Mutations in an antibody Fv modelled against the bacterial toxin RelE

Target, addiction module toxin RelE: MRIIARSTLREFWQLHADAEQPLKAWFQDVRNLKWTSPADIKAIYANASILPNNRVVFNIKGNNYRIIVHVRYDLGIVFIRFVGTHQEYDNIEATTI

Starting antibody Fv: VH: EVQLQESGPSLVKPSQTLSLTCSVTGDSITSGDWSWIRKFPGNKLEYMGYIEDDGVTNYHPSLKSRISITRDTSKNQYYLQLNSVTTEDTATYYCASIDELVWGAGTTVTVSS VL: DIVLTQSPATLSVTPGDSVSLSCRASQSVEQVLHWYQQKSHESPRLLIKYAYKLQSGIPSRFSGSGSGTDFTLSINSVETEDFGMYFCQQDLLLPSTFGGGTKLEIK

Co-folded model of the target and the binder:
Amino acid sequence: MRIIARSTLREFWQLHADAEQPLKAWFQDVRNLKWTSPADIKAIYANASILPNNRVVFNIKGNNYRIIVHVRYDLGIVFIRFVGTHQEYDNIEATTI
Amino acid sequence: EVQLQESGPSLVKPSQTLSLTCSVTGDSITSGDWSWIRKFPGNKLEYMGYIEDDGVTNYHPSLKSRISITRDTSKNQYYLQLNSVTTEDTATYYCASIDELVWGAGTTVTVSS
Amino acid sequence: DIVLTQSPATLSVTPGDSVSLSCRASQSVEQVLHWYQQKSHESPRLLIKYAYKLQSGIPSRFSGSGSGTDFTLSINSVETEDFGMYFCQQDLLLPSTFGGGTKLEIK
């Protein structure tokens, strides 16, 4: 999958140093995957949440951090819409971000 | 901060292969995608292609038969080869980071006999 | 390929004028559109990424707007260092494509 953008993750881990390695691992894994449906995501990320409007929520470093993505399966693109702490996530409308 | 620097010949004869090097500092070329872009006389820009962090390449369809983009991860460099050049390949060539949107200084290549 | 059409091709202004530069895409590029300034014999300088994100070190008189097919770069109170070429780039669909540019020149 093409991921837009790595700079969003870097800006976050510059403020949350313990997120750096988990986010780099997630980025590298997703770049090497090909998703054509939500089922392809759940097959690998069983704890990922599949939401309306092609949104997916990933847990990073256990339950410490979350990523909300918008997936364009037709383009093979993953847009990073949000990366934050669990607490920051609770204030977000994942389906519209 | 990512920095890119092009190097290579400024003059290439028609029918020869144009070879350019992009040297990258401030980030690993295995951390993102890296492109070649050229600007023709008259200020038209053409996206030539790119190499992904895993080495997979994508080329502009008009160049696909003549272009090769490769890399050396140990030197943190990636390369452009353009075969069978003509005077129409005279341009300023830039390397660029796709994710960071940072461009090199550019190198002007003239194709002339 | 996605065609980006920039208008006007040339914009002649006096320093202190406010201007808007247009970039129109042949199909939706969502917000994956970037604006650059390029002066003679220099590399392109990123001004705005992802339609509206002003880059560090770029004066606040620059702003970007738009989504989908219609995008605008605005310069409030043009300064003498702002004269040069401006172009847009879409990077949603490969190959990435560029507009033909707008030349901002002194009247």
């Amino acid at each position: 999958m093409r991921i837009i953008a790595r700079s969003t993750l870097r800006e976050f881990w510059q403020l949350h140093a313990d997120a750096e390695q988990p986010l780099k691992a997630w980025f590298q894994d997703v770049r090497n995957l090909k998703w054509t449906s939500p089922a392809d995501i759940k097959a690998i990320y069983a704890n990922a949440s599949i939401l309306p409007n092609n949104r997916v929520v990933f847990n990073i470093k256990g339950n410490n951090y979350r990523i909300i993505v918008h997936v364009r399966y037709d383009l093979g693109i993953v847009f990073i819409r949000f990366v934050g702490t669990h607490q920051e996530y609770d204030n977000i409308e994942a389906t519209t971000i | 901060e990512v920095q890119l620097q092009e190097s290579g010949p400024s003059l290439v004869k028609p029918s020869q292969t144009l070879s350019l090097t992009c040297s990258v500092t401030g980030d690993s070329i295995t951390s993102g995608d890296w492109s070649w872009i050229r600007k023709f006389p008259g200020n038209k820009l053409e996206y030539m292609g790119y190499i992904e962090d895993d080495g997979v390449t994508n080329y502009h369809p008009s160049l696909k038969s003549r272009i090769s983009i490769t890399r050396d991860t140990s030197k943190n460099q990636y390369y452009l080869q353009l075969n069978s050049v003509t005077t129409e390949d005279t341009a300023t060539y830039y390397c660029a980071s796709i994710d960071e949107l940072v461009w090199g200084a550019g190198t002007t290549v003239t194709v002339s006999s | 390929d996605i065609v980006l059409t920039q208008s006007p091709a040339t914009l002649s202004v006096t320093p202190g004028d406010s201007v808007s530069l247009s970039c129109r895409a042949s199909q939706s590029v969502e917000q994956v559109l970037h604006w650059y300034q390029q002066k003679s014999h220099e590399s392109p300088r990123l001004l705005i990424k992802y339609a509206y994100k002003l880059q560090s070190g770029i004066p606040s008189r620059f702003s970007g707007s738009g989504s989908g097919t219609d995008f605008t770069l605005s310069i409030n109170s043009v300064e003498t260092e702002d004269f040069g070429m401006y172009f847009c780039q879409q990077d949603l669909l490969l190959p990435s494509t560029f507009g033909g540019g707008t030349k901002l020149e002194i009247k």

The site is rich in arginine. Its helical part presents Arg6, Arg10, Gln28 and Arg31 and faces the heavy chain. The light chain faces strand residues Arg2, Arg72 and Arg81 and a hydrophobic patch of Ile4, Leu75, Ile77 and Phe79. Antibody residues are marked heavy or light and numbered sequentially along each chain; unmarked residues belong to the target. None of these antibodies has been made or assayed, and all structures and binding effects are predictions.

The first design is heavy Asp33Ser + heavy Asp99Lys + light Leu92Val + light Leu94Tyr. Initially, heavy Asp33 forms a salt bridge with Arg31, heavy Asp99 grazes Arg6, light Leu92 rests against Leu75 and Phe79, and light Leu94 grazes Arg2. For binding, the combination is predicted to be very harmful. No reliable pose emerges, but replacing acids with serine and lysine probably suits the arginines poorly.

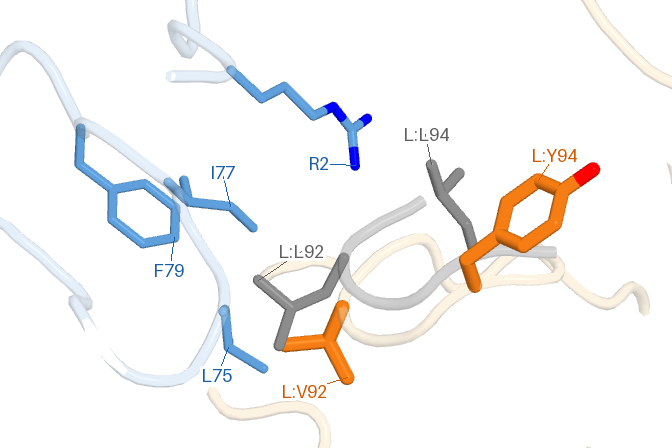
Light Leu92Val + light Leu94Tyr on the earlier pose, with old side chains gray, new ones orange, and target Arg2, Leu75 and Phe79 blue. Only one of the repeated predictions is pictured each time, with dashes for its possible hydrogen bonds; the text follows the consensus of the predictions, so the two can differ.

Heavy Glu52Gln + heavy Asn58Asp + light Glu30Asp + light Gln55Val also builds on the starting antibody. Light Glu30 in CDR-L1 pairs with Arg72 and touches Phe79, heavy Glu52 grazes Arg31, and the others make no stable contact. Affinity is estimated to be higher, and the mutations are kept. Light Asp30 retains the salt bridge without touching Phe79. The shorter acid may fit better, though its effect is not isolated.

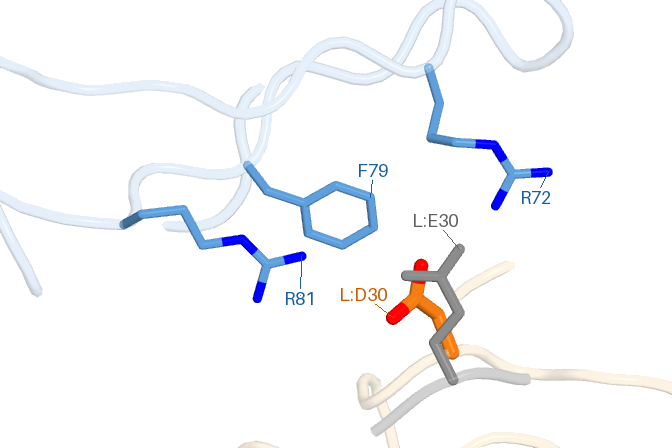
Light Glu30Asp with Arg72, Phe79 and Arg81.

Heavy Leu101Met + light Gln31Glu changes a noncontacting CDR-H3 residue and a glutamine that brushes Arg81. The pair greatly improves predicted binding and is carried forward. Neither residue gains contacts, but heavy Asp33 and heavy Asp53 now also pair with Arg6. That rearrangement, or added negative charge near Arg81, may account for the gain.

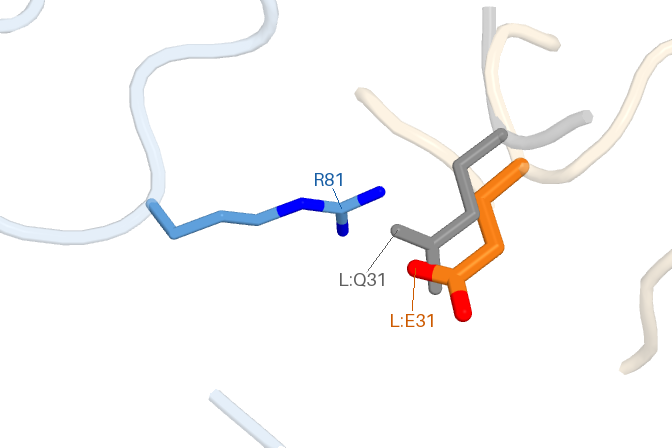
Light Gln31Glu with Arg81.

Next comes heavy Asp27Gly + heavy Ser31Lys + heavy Asp99Asn + light Leu92Arg. The aspartates pair with Arg10 and Arg6 respectively, the serine makes backbone hydrogen bonds to both, and the leucine touches Leu75. This variant should bind far less tightly than the best design so far. Its pose is uncertain, but removing acids while adding bases probably creates repulsion.

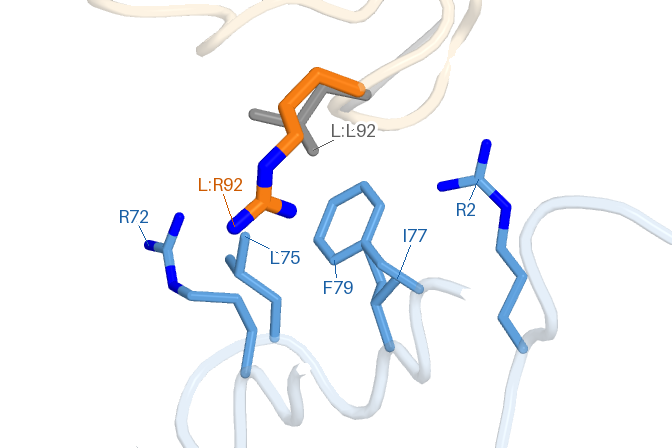
Light Leu92Arg on the earlier pose, with Arg2, Arg72, Leu75 and Phe79.

In heavy Gly32Trp + heavy Asp53Pro + heavy Asp99Val + heavy Glu100Tyr, the replaced acids collectively hold Arg6, Arg10 and Arg31, while the glycine makes only glancing contact. The prediction is that binding is sharply down. The tryptophan lies against Arg6, Trp13 and Phe27, but this packing apparently cannot make up for the lost salt bridges.

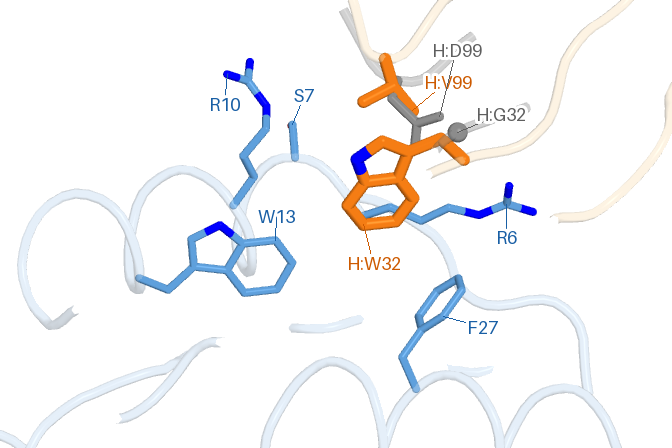
Heavy Gly32Trp + heavy Asp99Val with Arg6, Arg10, Trp13 and Phe27.

Heavy Ser31Asn + heavy Gly32Asn + heavy Asp54Ser + light Leu33Val alters the CDR-H1 serine and glycine beside Arg6 and Arg10, plus two noncontacting residues. It yields a binder expected to grip more firmly, which becomes the best design so far. Heavy Asn31 keeps the backbone hydrogen bond to Arg10, and heavy Asp99 replaces heavy Asp27 as a partner of that arginine. This pairing may help, but no single mutation can be credited.

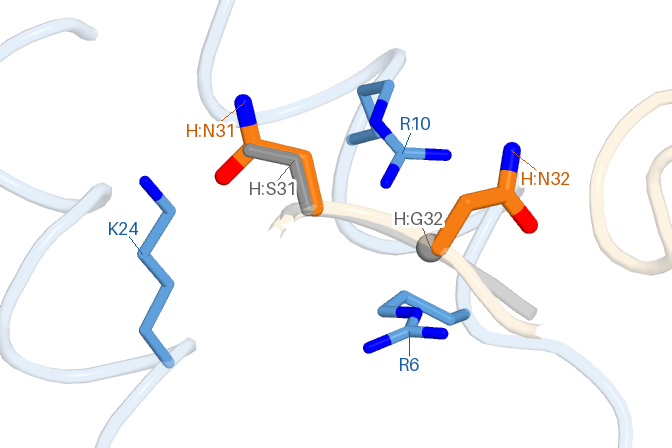
Heavy Ser31Asn + heavy Gly32Asn with Arg6, Arg10 and Lys24.

Heavy Asp33Thr + heavy Asp53Thr replaces acids that each bridge Arg6 and Arg31. For binding, the pair is computed to be very harmful. Heavy Thr33 hydrogen bonds to Arg31, and heavy Thr53 only skims it. Other acids find new partners, but neutral hydroxyls seem poor substitutes for these carboxylates.

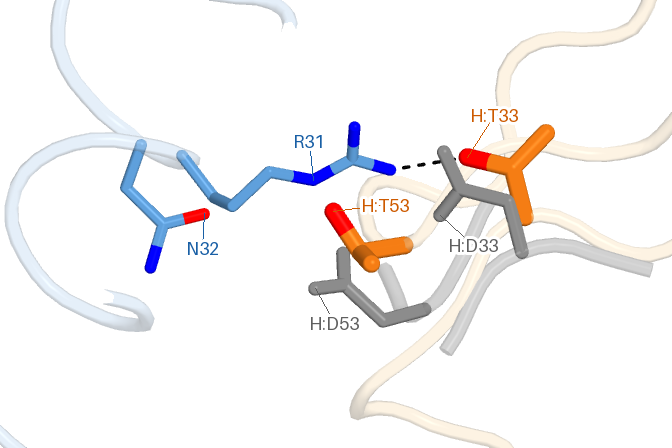
Heavy Asp33Thr + heavy Asp53Thr with target Arg31 and Asn32, the earlier binder laid onto the new pose.

Heavy Asp33Tyr + light Tyr50Asn changes one of those acids and a CDR-L2 ring that covers Ile4. Affinity is estimated to be much lower than that of the best design so far. Heavy Tyr33 meets Arg6 and Phe27 and hydrogen bonds to Arg31, while light Asn50 has no lasting contact. Lost charge and lost packing on Ile4 may both contribute.

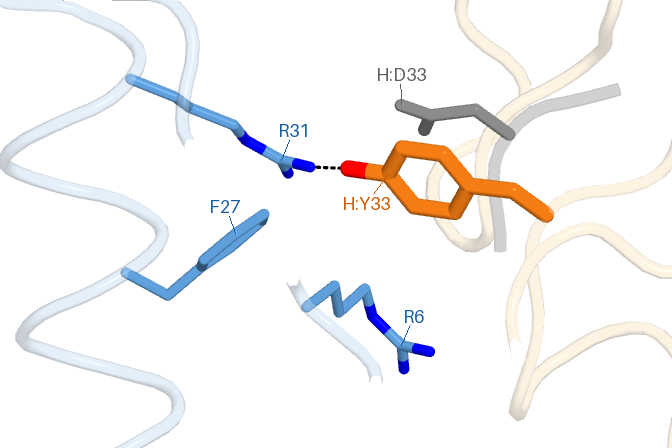
Heavy Asp33Tyr with Arg6, Phe27 and Arg31.

Heavy Asp33Tyr + heavy Asp99Gln replaces acids that share Arg6 and also hold Arg31 and Arg10, respectively. It greatly weakens predicted binding. There is no dependable pose to inspect, though poorer charge compensation around Arg6 is a plausible cause.

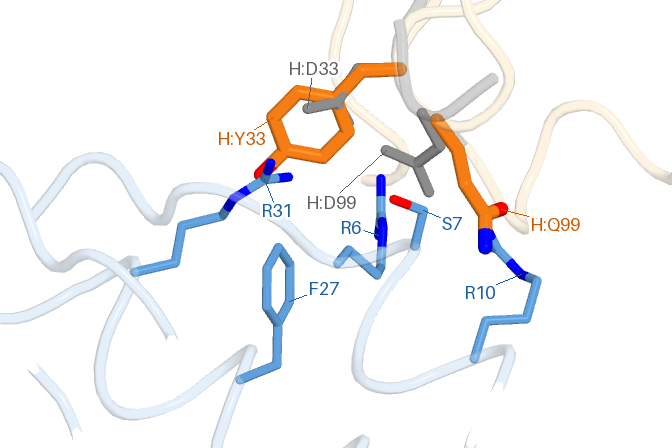
Heavy Asp33Tyr + heavy Asp99Gln on the earlier pose, with Arg6, Arg10 and Arg31.

The next design is heavy Asn32Asp + light Asp30Glu + light Ala51Ser + light Leu94Pro. In order, the old residues graze Arg6, pair with Arg72, make no contact and lean on Arg2. The variant should bind less tightly than the best design so far. Light Glu30 keeps its salt bridge, but light Pro94 leaves Arg2 and light Leu93 leaves Leu75, suggesting that proline disturbs CDR-L3.

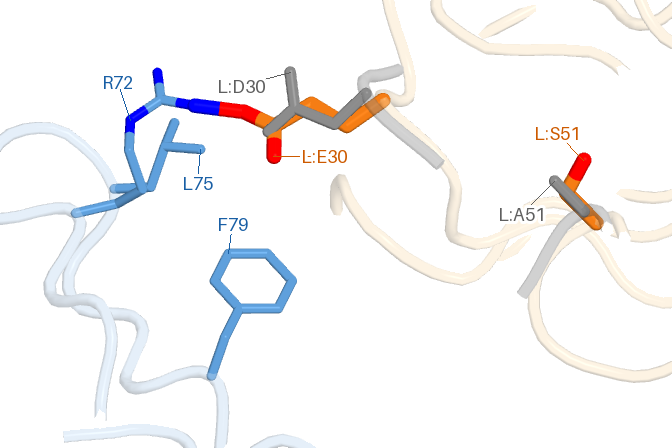
Light Asp30Glu + light Ala51Ser with Arg72, Leu75 and Phe79.

In heavy Asn32Asp + heavy Gln52Asp + heavy Glu100Asp + light Val55Glu, the old asparagine grazes Arg6, the glutamine rests on Arg31, the glutamate pairs with Arg10, and the valine makes no contact. Here the call is that predicted binding is down. Heavy Asp100 still holds Arg10, but packing on Arg31 and Arg2 diminishes. Extra negative charge is apparently not enough in itself.

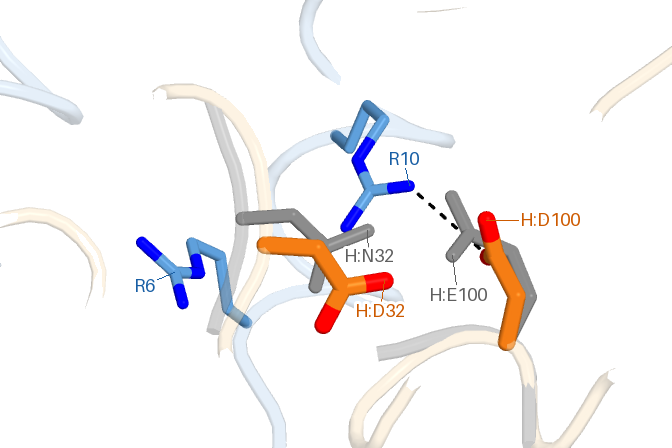
Heavy Glu100Asp + heavy Asn32Asp with Arg6 and Arg10.

Heavy Asn31Lys + light Leu92Ile changes a backbone hydrogen bond partner of Arg10 and the leucine on Leu75 and Phe79. The resulting binder is expected to grip less firmly. Light Ile92 keeps its contacts and adds Ile77, whereas heavy Lys31 loses the bond to Arg10. Positive charge beside Arg6 seems the likelier cause.

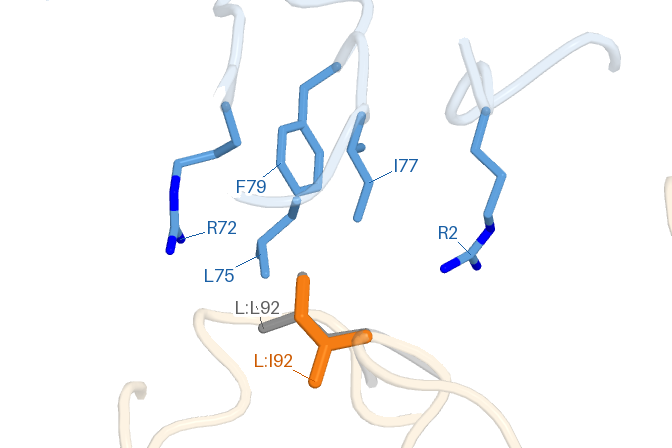
Light Leu92Ile with Arg2, Leu75, Ile77 and Phe79.

Heavy Asp33Asn + heavy Asp99Glu + light Asp91Glu + light Leu94Met involves heavy chain acids holding the helical arginines, a light chain acid paired with Arg2, and a leucine against Arg2. For binding, the set is predicted to be very harmful. The pose shifts, and all the mutated acid positions lose their salt bridges. Since glutamate preserves charge, side chain length may matter too.

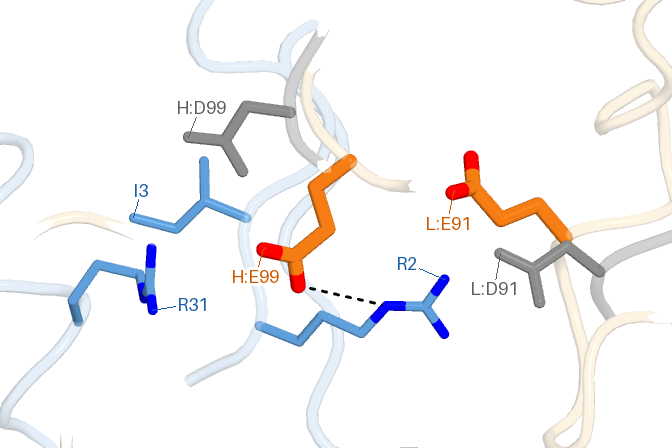
Heavy Asp99Glu + light Asp91Glu with Arg2, Ile3 and Arg31, the earlier binder laid onto the new pose.

Light Asp91Asn + light Leu92Tyr changes the acid paired with Arg2 and its neighbor on the hydrophobic patch. Affinity is estimated to be lower than that of the best design so far. Light Asn91 hydrogen bonds to Arg2, and light Tyr92 keeps its packing and hydrogen bonds to Arg72, while light Asp30 switches to Arg81. Trading a salt bridge for a neutral bond at Arg2 may explain the decline.

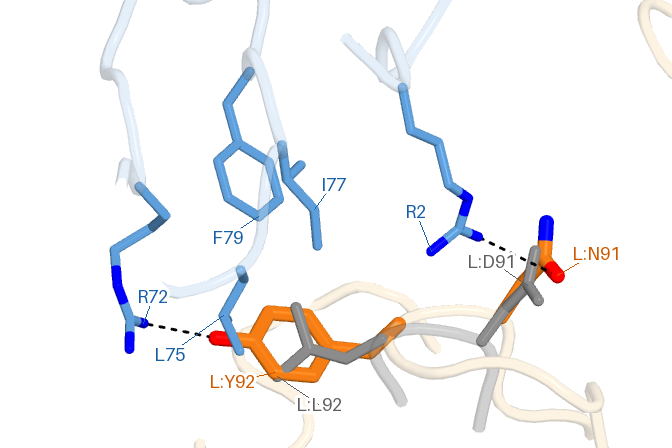
Light Asp91Asn + light Leu92Tyr with Arg2, Arg72, Leu75 and Phe79.

In heavy Asn32Gly + heavy Gln52Asp + heavy Ser54Phe + light Glu31Gln, the old glutamine rests on Arg31, the asparagine and glutamate brush Arg6 and Arg81, and the serine makes no contact. The combination greatly weakens modelled binding. Heavy Asp52 pairs with Arg31 and heavy Phe54 meets Gln28, but heavy Asp33 and heavy Asp53 lose their bridges to Arg6, which probably outweighs those gains.

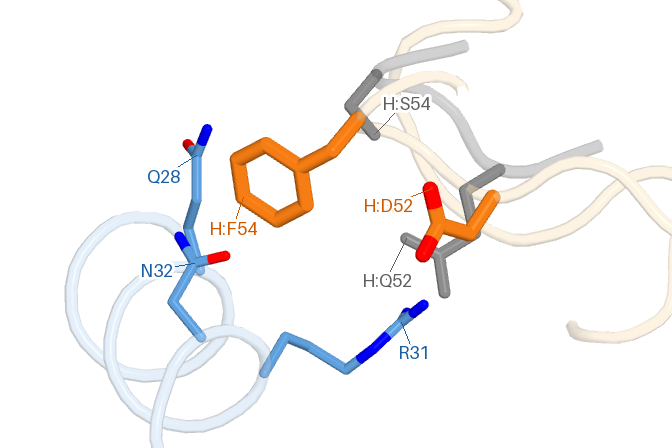
Heavy Ser54Phe + heavy Gln52Asp with target Gln28, Arg31 and Asn32.

Heavy Asp33Ser + heavy Gln52Glu + heavy Asp53Phe + light Leu94Met alters the acids bridging Arg6 and Arg31, the glutamine on Arg31 and the leucine on Arg2. This variant should bind far less tightly. Heavy Glu52 pairs with Arg31 and heavy Phe53 lies against Phe27, Gln28 and Arg31, while the serine and methionine disengage. A relocated acid apparently cannot replace the aspartate pair.

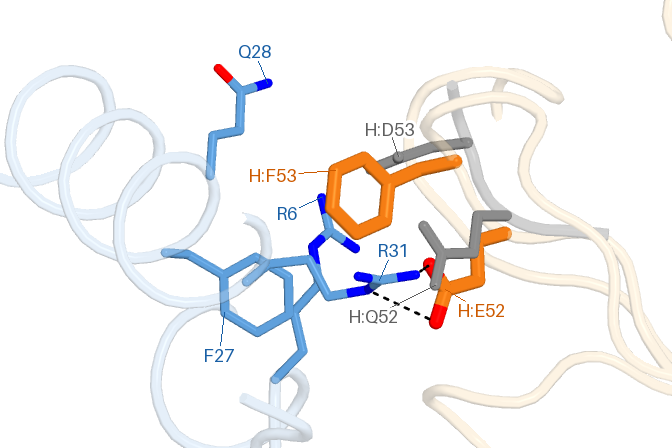
Heavy Asp53Phe + heavy Gln52Glu with Arg6, Phe27, Gln28 and Arg31.

Heavy Gln52Val + light Asp30Ile + light Val32Ile + light Leu93Trp replaces residues contacting Arg31, Arg72, Phe79 and Leu75, respectively. The prediction is that binding is sharply down. Light Ile32 adds Ile4 and light Trp93 retains Leu75, but the Arg72 salt bridge disappears, and light Leu92 and light Leu94 lose some packing. Both lost charge and crowding may be involved.

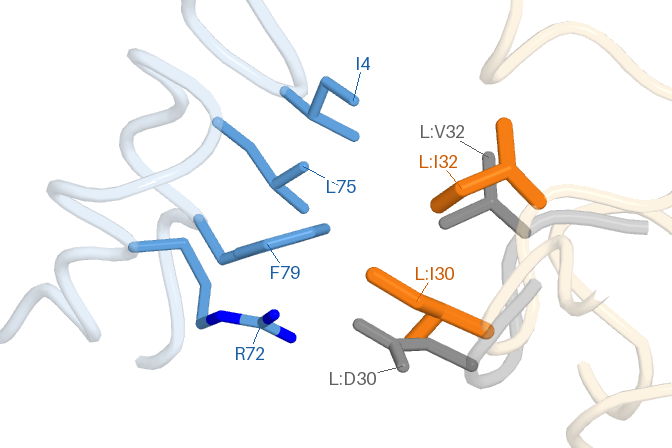
Light Asp30Ile + light Val32Ile with Ile4, Arg72, Leu75 and Phe79.

Heavy Gln52Glu + heavy Asp99Tyr changes the glutamine on Arg31 and the acid bridging Arg6 and Arg10. It yields a binder expected to grip much less firmly. Heavy Glu52 pairs with Arg31 and heavy Tyr99 presses against Arg6 and Phe27, but heavy Asp33 and heavy Asp53 no longer pair with Arg6. The ring probably disrupts the charged network around that arginine.

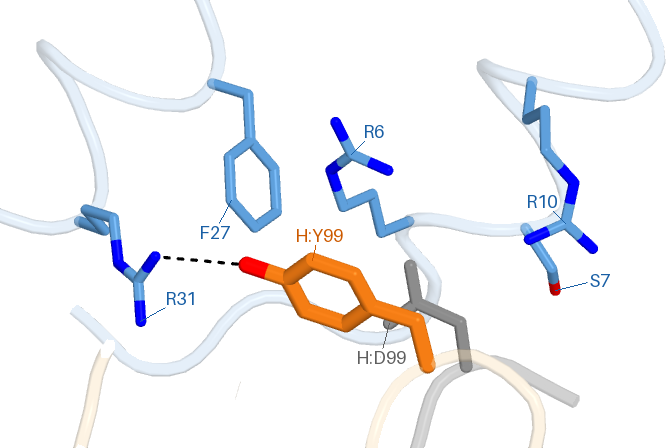
Heavy Asp99Tyr with Arg6, Arg10, Phe27 and Arg31.

The best design overall combines the mutations of the second, third and sixth designs and is predicted to bind far more tightly than the starting antibody, with a confidently modelled interface.

Final antibody Fv: VH: EVQLQESGPSLVKPSQTLSLTCSVTGDSITNNDWSWIRKFPGNKLEYMGYIQDSGVTDYHPSLKSRISITRDTSKNQYYLQLNSVTTEDTATYYCASIDEMVWGAGTTVTVSS VL: DIVLTQSPATLSVTPGDSVSLSCRASQSVDEVVHWYQQKSHESPRLLIKYAYKLVSGIPSRFSGSGSGTDFTLSINSVETEDFGMYFCQQDLLLPSTFGGGTKLEIK

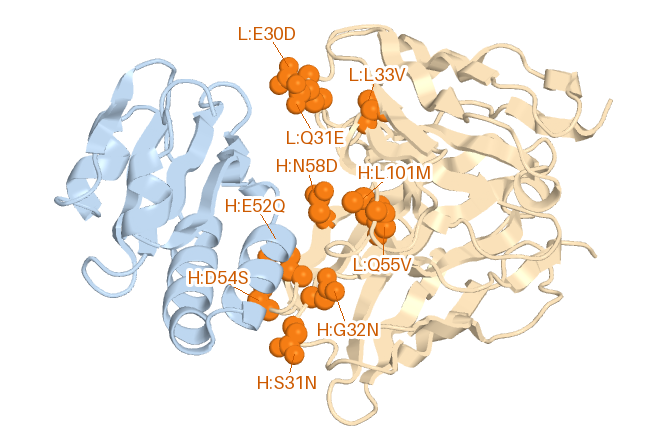
The final complex, with the target pale blue, the binder pale orange and side chains that differ from the start as orange spheres.

The predictions favor well-placed acids against the helical arginines: heavy Asp33 and heavy Asp53 for Arg6 and Arg31, heavy Asp99 for Arg6 and Arg10, and heavy Glu100 for Arg10. Every design that replaces one of these aspartates has much weaker predicted binding, although none changes it alone. Neutral polar residues accompany them at heavy 31, 32 and 52.

On the light chain, the predictions favor aspartate at light 30 for Arg72 and at light 91 for Arg2, and possibly glutamate at light 31 near Arg81. Light Val32, light Tyr50 and the leucines at light 92 to 94 supply packing against the hydrophobic patch and Arg2. The predictions disfavor basic residues near the arginines, aromatic or aliphatic groups in place of paired acids, and extra acids that come at the expense of existing contacts.